Engineer: The target is a putative endonuclease from Flavobacteriales: MIEFSEGIYTFYVYILTNKRKTVLYTGITNNLHKRLFQHSTKQNENSFTAKYNVEFLIYYEKFGWIHKAIERENEIKNFSRSKKLKLIRCTNPNLDFWNYLFEM

The starting minibinder is: SAEEIFRRMSLPEKFQALNLLYFMLYHARHRRRVEAGEGGEDEDAAGETTPANDAVNALSRYFSTDELIRIVERLIRILERLL

The two are predicted to dock like this:
């Protein structure tokens, strides 16, 4: 596995929720602004996020290497709901929606 | 050949290519799950607009998803040997 300086390239592992904060989705992207727009417009209507109106960003982690992001996404997806919420609350204790951080 | 193309790349270009290939593999594997009847979250990952997935979508005209996964895996191995 190649190890190189973190931060050369940007990938995000992120967690979305619905308005009522009852559903969680974990994903990966290289462009969180574009991805949040895609979720908000429900461009893939058969997807989980479109079906359950999951579009509000409550957590993200930055990576320089996509394979590390993929490993982390798999790890988080295997967490229970309570463990996911514990992770999120370390940086976002009120589960505030952070979409505005990536809006243009 | 793929190896000759990779050898001509600068070190940053090689790392960029490796990230692209791994992200292509991520998208293609989710696409395979969708094709096998999985829905929901696999559809989210398979439908994302990224440069990597644009490449997967373009190549899907010429290769099955399984063929594409094998090709990308081979390219990753070649590139990693050069790094």
């Amino acid at each position: 596995m190649i190890e190189f300086s973190e931060g050369i390239y940007t990938f995000y592992v992120y967690i979305l929720t619905n308005k009522r904060k009852t559903v969680l989705y974990t994903g990966i992207t290289n462009n969180l602004h574009k991805r949040l727009f895609q979720h908000s417009t429900k461009q893939n209507e058969n997807s989980f996020t479109a079906k359950y109106n999951v579009e509000f960003l409550i957590y993200y982690e930055k990576f320089g290497w996509i394979h590390k992001a993929i490993e982390r996404e798999n790890e988080i997806k295997n967490f229970s709901r309570s463990k996911k919420l514990k992770l999120i609350r370390c940086t976002n204790p009120n589960l505030d929606f952070w979409n505005y951080l990536f809006e243009m | 050949s793929a190896e000759e193309i990779f050898r001509r790349m600068s070190l940053p270009e090689k790392f960029q290519a490796l990230n692209l290939l791994y992200f292509m593999l991520y998208h293609a594997r989710h696409r395979r799950r969708v094709e096998a009847g999985e829905g929901g979250e696999d559809e989210d990952a398979a439908g994302e607009t990224t440069p990597a997935n644009d490449a997967v979508n373009a190549l899907s005209r010429y290769f099955s998803t399984d063929e594409l996964i094998r090709i990308v895996e081979r390219l990753i191995r070649i590139l990693e040997r050069l790094l």

Analyst: All structures and binding effects here are computed predictions, not measurements.

Engineer: The first mutant has D44N and E80M. Binder D44 lies against target Y25 and hydrogen-bonds to S47, T49 and the backbone of F48 and T49, while its own backbone bonds to R35. Binder E80 has no lasting target contact. What do these edits do to affinity?

Analyst: They sharply reduce predicted affinity, and no reliable bound structure emerges. Asparagine replaces an accepting oxygen with a donor, which probably disrupts that hydrogen-bond network, though E80M could contribute. The starting design remains the parent.

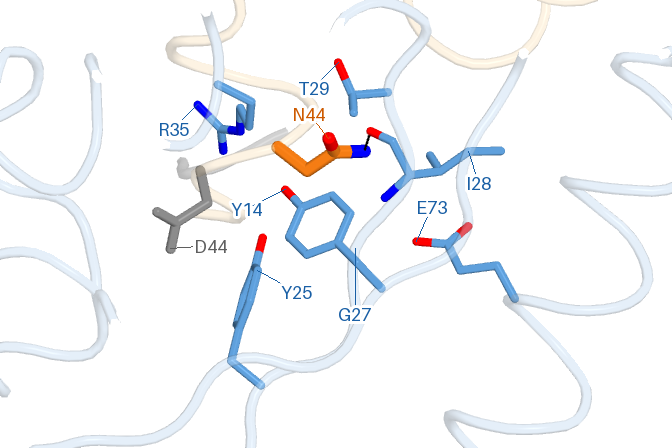
Binder D44N, with the old side chain gray, the new one orange, and target residues including Y25, R35 and E73 blue. Throughout, dashed lines are the polar contacts of just the one model drawn; the text goes by what most predictions agree on, which may be fewer bonds.

Engineer: Binder F15 rests on target F4 and W65. Binder E43 touches target N46 and S47, and its backbone bonds to N44. Is the F15Y, E43L mutant stronger or weaker than the parent?

Analyst: Neither: it is predicted to be about on par, so the parent stays. Tyrosine keeps W65 but loses F4, and leucine keeps N46 and S47 but loses the N44 bond. Those lost contacts seem dispensable.

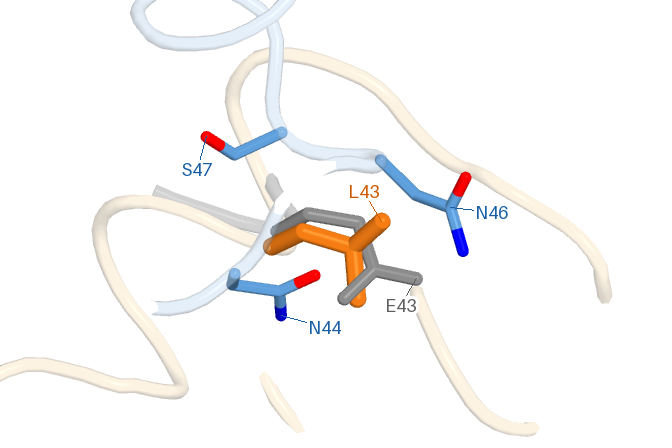
Binder E43L beside target N44, N46 and S47.

Engineer: Binder E41 lies against target Y25 and F48 and forms a salt bridge with K77. Does E41K hurt binding when paired with D44L, at the aspartate that holds target S47 and T49?

Analyst: Yes, predicted binding suffers badly, and the binder's placement becomes uncertain. Lysine would face a like charge, and leucine's side chain cannot hydrogen-bond, so either edit could be responsible.

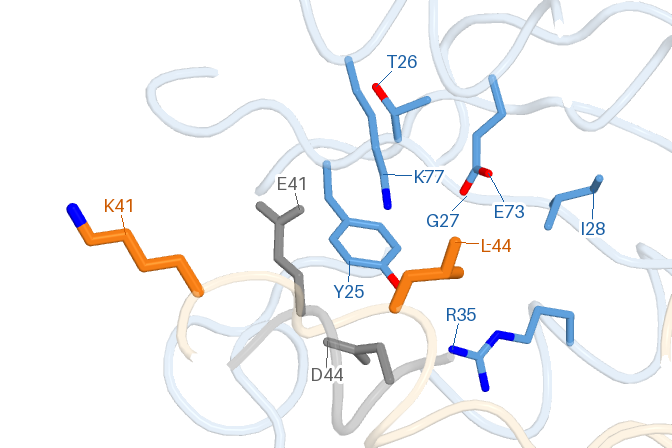
Binder D44L and E41K near target Y25, R35 and K77.

Engineer: In a binder loop, E48 hydrogen-bonds to target T29 and forms a salt bridge with R35, while binder T50 grazes target N30. How do E48R and T50S affect affinity?

Analyst: Computed affinity falls steeply, with no dependable complex to inspect. Repulsion between the new arginine and target R35 is plausible, although the milder T50S is not separated from it.

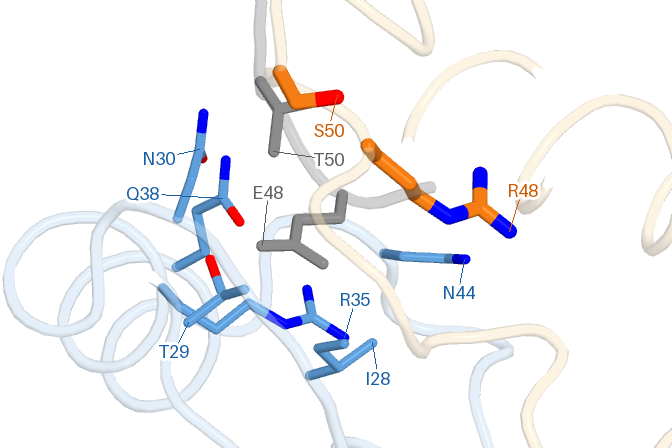
Binder E48R and T50S with target T29, N30 and R35.

Engineer: Binder F23, in the second helix, nestles among target F11, I28, T29, N30 and I66. With F23I plus D44S, again at the aspartate bonded to target S47 and T49, is the mutant stronger or weaker?

Analyst: Much weaker in the prediction, and without a settled binding mode. Isoleucine may underfill that largely hydrophobic patch, and serine may be too short to replace aspartate. Their shares of the loss are unknown.

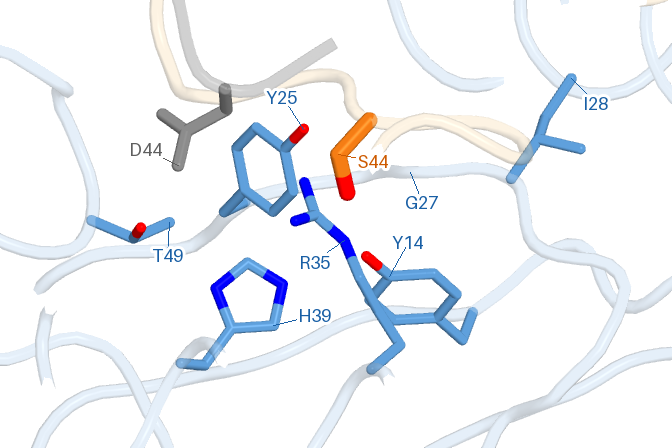
Binder D44S laid onto the parent's pose, near target Y25, R35 and T49.

Engineer: E48I alone removes the binder carboxylate that engages target T29 and R35. Does it hurt binding?

Analyst: Yes, modelled binding is far worse, and no trustworthy arrangement appears. Here the loss belongs to position 48. It takes no charge reversal, which suggests that the glutamate's polar contacts are valuable in themselves.

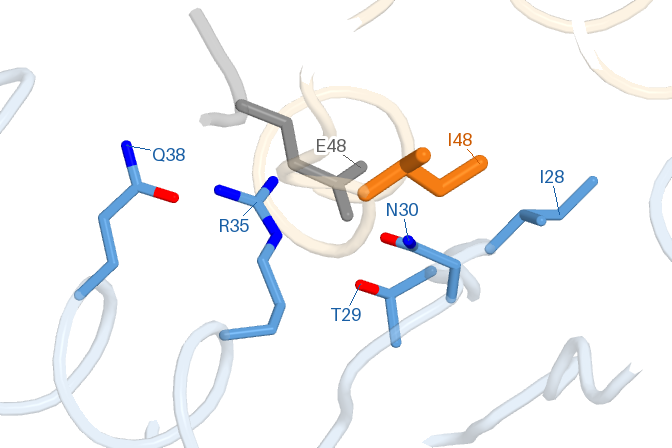
Binder E48I overlaid on the parent's pose, with target T29, R35 and Q38.

Engineer: What does E41M do to affinity? It replaces the third-helix glutamate that meets target Y25, F48 and K77.

Analyst: It reduces predicted affinity. Methionine still covers Y25 and F48, and binder E43 gains a hydrogen bond to target N44, but the K77 salt bridge is gone. Packing apparently cannot make up for the charge pair.

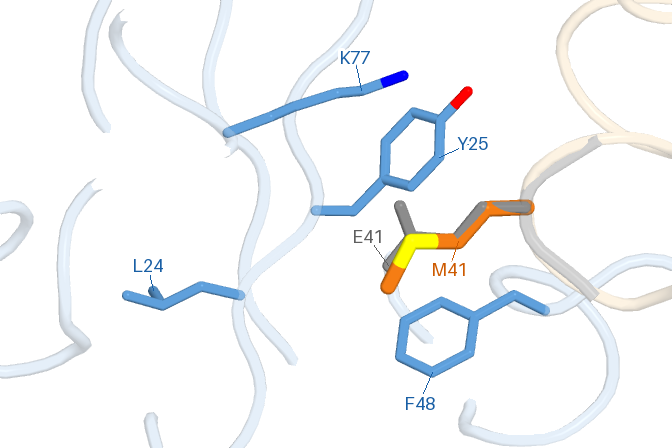
Binder E41M beside target Y25, F48 and K77.

Engineer: Binder L18, in the second helix, makes no consistent target contact, and binder E43 lies along the target's N44, N46 and S47. Is the L18Y, E43R mutant stronger or weaker than the parent?

Analyst: Stronger, as modelled, and it becomes the parent with both edits. Y18 reaches target W65 and H67, while R43 keeps the glutamate's contacts. The added packing between rings is the likelier explanation, but this pair does not isolate it.

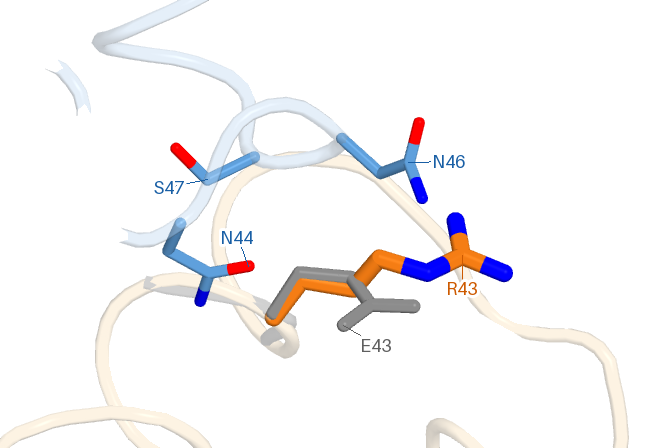
Binder E43R with target N44, N46 and S47.

Engineer: Binder D44 still bonds to target S47 and T49, and binder E48 to target T29 and R35. Do D44R and E48Y hurt binding?

Analyst: Yes, the expected loss is large, and the binder cannot be placed with confidence. Both acids give way to bulky residues, one of them positive, which probably suits the surroundings of target R35 in neither shape nor charge.

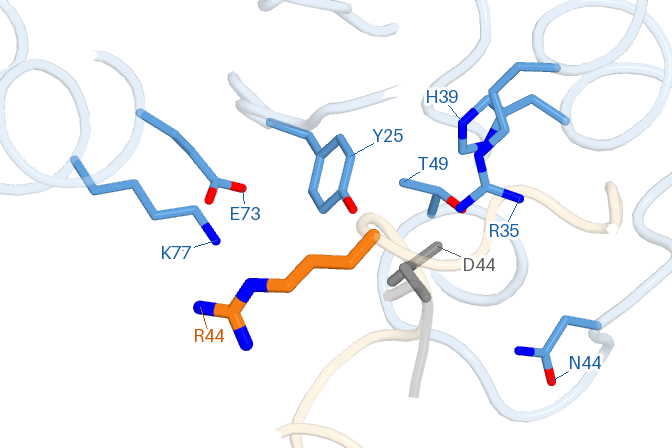
Binder D44R superimposed on the parent's pose, near target Y25, R35 and T49.

Engineer: In this parent, binder G47 in the third helix only brushes target N44. What happens to affinity with G47R plus E41Q, at the partner of target K77?

Analyst: It is predicted to drop greatly. Q41 keeps target Y25 and F48 without the salt bridge, and R47 settles against target N44. The missing charge pair may explain part of this, but the contacts do not account for its size.

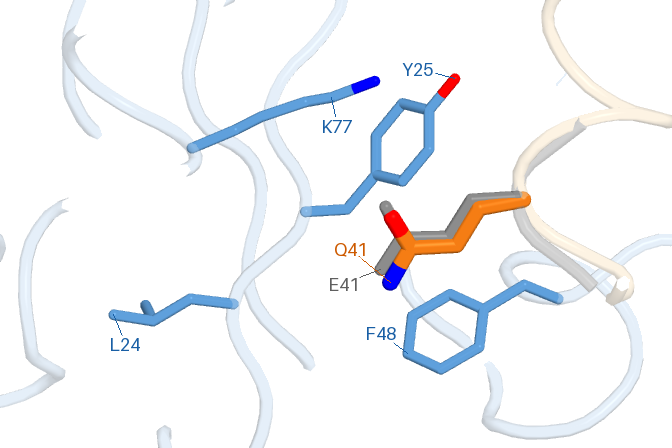
Binder E41Q near target Y25, F48 and K77.

Engineer: Binder F15 now touches only target W65, and binder E48 holds target T29 and R35. Is the F15Y, E48V mutant a stronger or weaker binder?

Analyst: Weaker, by prediction. Y15 stays on W65, and V48 touches T29 and R35 without the hydrogen bond or salt bridge, the likely cost. Binder F23 also loses target N30. Why this is milder than E48I is unclear, since both the parent and the accompanying edit differ.

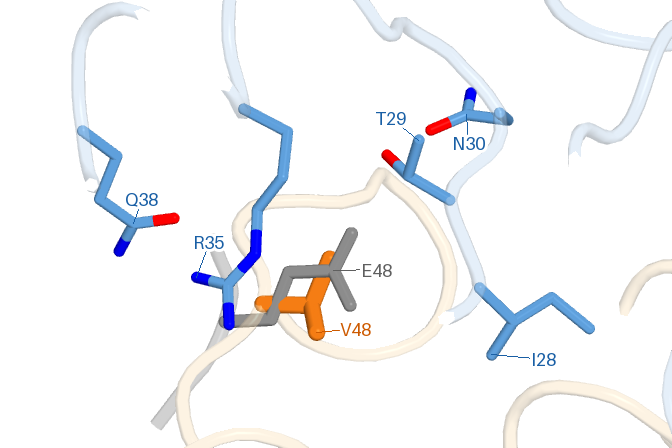
Binder E48V beside target T29, N30 and R35.

Engineer: Binder G47 and T50 make only glancing contact with target N44 and N30, respectively. Do G47S and T50L hurt binding?

Analyst: Yes, computed binding deteriorates severely, leaving no credible bound structure. Such light contacts do not explain it. Glycine may allow a local shape that other residues disturb, or leucine may unsettle the binder's loop.

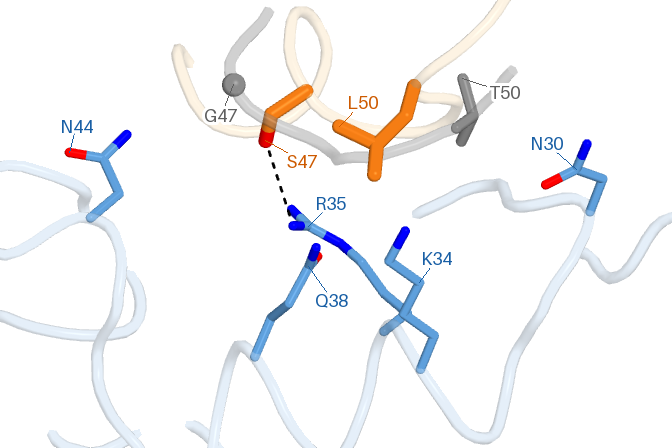
Binder G47S and T50L with target N30, Q38 and N44.

Engineer: Y18L changes the binder ring lying on target W65 and H67, and G47A adds a methyl group beside target N44. What do they do to affinity?

Analyst: They lower predicted affinity. L18 has no steady hold on the target, while A47 contacts N44. That fits a useful role for the tyrosine, though replacing the glycine may also cost something.

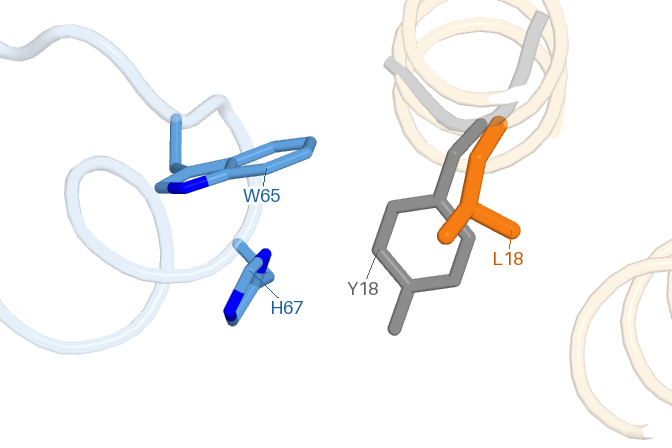
Binder Y18L next to target W65 and H67.

Engineer: Binder R43 touches target N46 and S47, with a backbone bond to N44. Is R43I stronger or weaker than the parent?

Analyst: Neither: modelled binding is about the same, so R43 stays. Isoleucine lies against all three residues without that bond. The position seems tolerant, which points further toward L18Y as the source of the earlier gain.

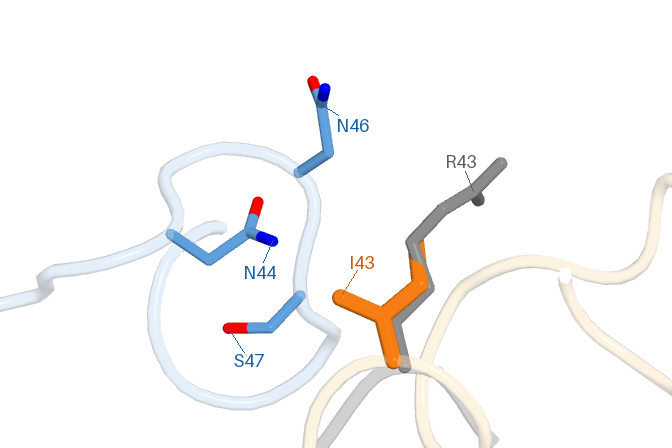
Binder R43I alongside target N44, N46 and S47.

Engineer: F15A removes the second-helix ring that leans on target W65. Does it hurt binding?

Analyst: No, it helps predicted binding, and this mutant becomes the parent. Alanine still touches W65, so the contacts offer no clear reason. It favors helices and might ease crowding around that tryptophan, which binder Y18 also touches.

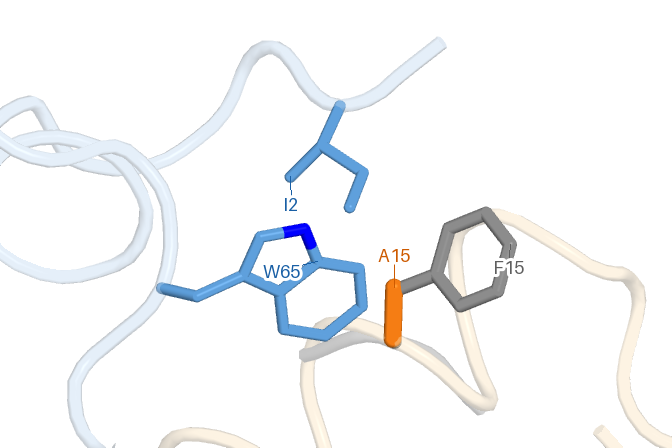
Binder F15A with target I2 and W65.

Engineer: What do A15L and G47F do to affinity? They enlarge the binder's alanine on target W65 and its glycine skimming target N44.

Analyst: They cut expected affinity drastically, and the complex is too uncertain to read. Added bulk may obstruct a close approach at either site, but the two effects cannot be separated.

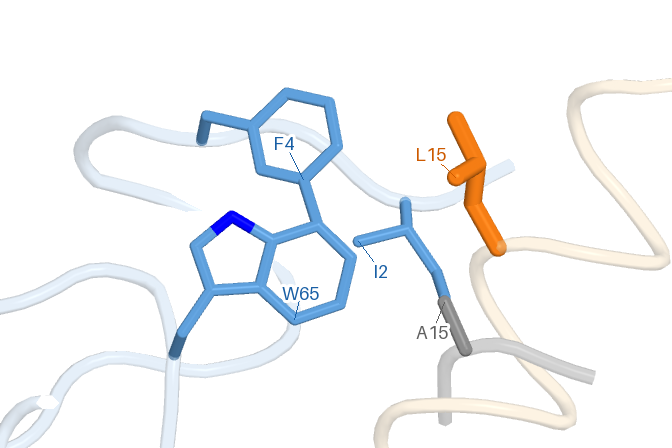
Binder A15L near target I2, F4 and W65.

Engineer: Binder G40 shares a backbone-to-backbone hydrogen bond with target F48, and binder E41 pairs with target K77. Is the G40N, E41K mutant stronger or weaker than the parent?

Analyst: Weaker, as computed. N40 keeps the backbone bond and adds packing against F48. K41 still touches target Y25 and F48 but loses the salt bridge, a likely cause shared with E41M, although G40N may matter too.

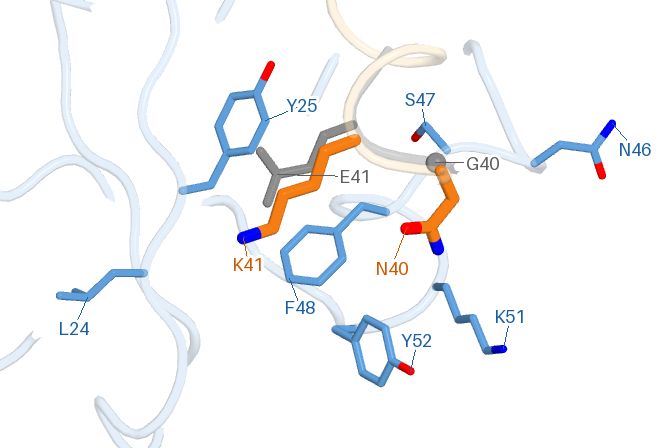
Binder E41K and G40N with target Y25, F48 and K51.

Engineer: Which design is best overall?

Analyst: The one carrying F15A, L18Y and E43R. It has a confidently modelled interface and is predicted to bind far better than the start: SAEEIFRRMSLPEKAQAYNLLYFMLYHARHRRRVEAGEGGEDRDAAGETTPANDAVNALSRYFSTDELIRIVERLIRILERLL

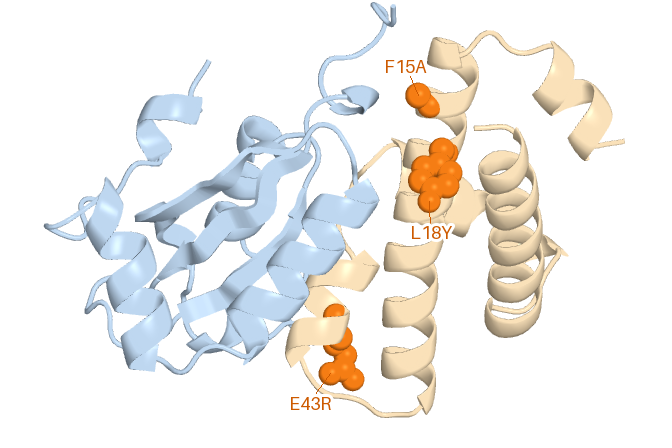
The whole final complex, with the target pale blue, the binder pale orange, and the side chains changed by F15A, L18Y and E43R as orange spheres.

Engineer: What does this target want from a binder?

Analyst: The predictions favor three acidic binder residues: E41 facing target K77, D44 bonding to the target's S47 to T49 stretch, and E48 engaging target T29 and R35. Single edits support E41 and E48. The case for D44 rests on paired edits, all with large predicted losses.

They also favor a largely aromatic face on the binder's second helix, with Y18 against target W65 and H67, F23 among target F11, I28 and I66, and a small alanine at binder position 15. Binder Q16, N19, Y22 and Y26 add packing or hydrogen bonds, but no edit tests them. Binder position 43 accepts charged and hydrophobic side chains alike.

The predictions argue against neutralizing or reversing any of the three acids. They also lean toward keeping binder G47, since every mutant replacing it fares worse, though always alongside another edit.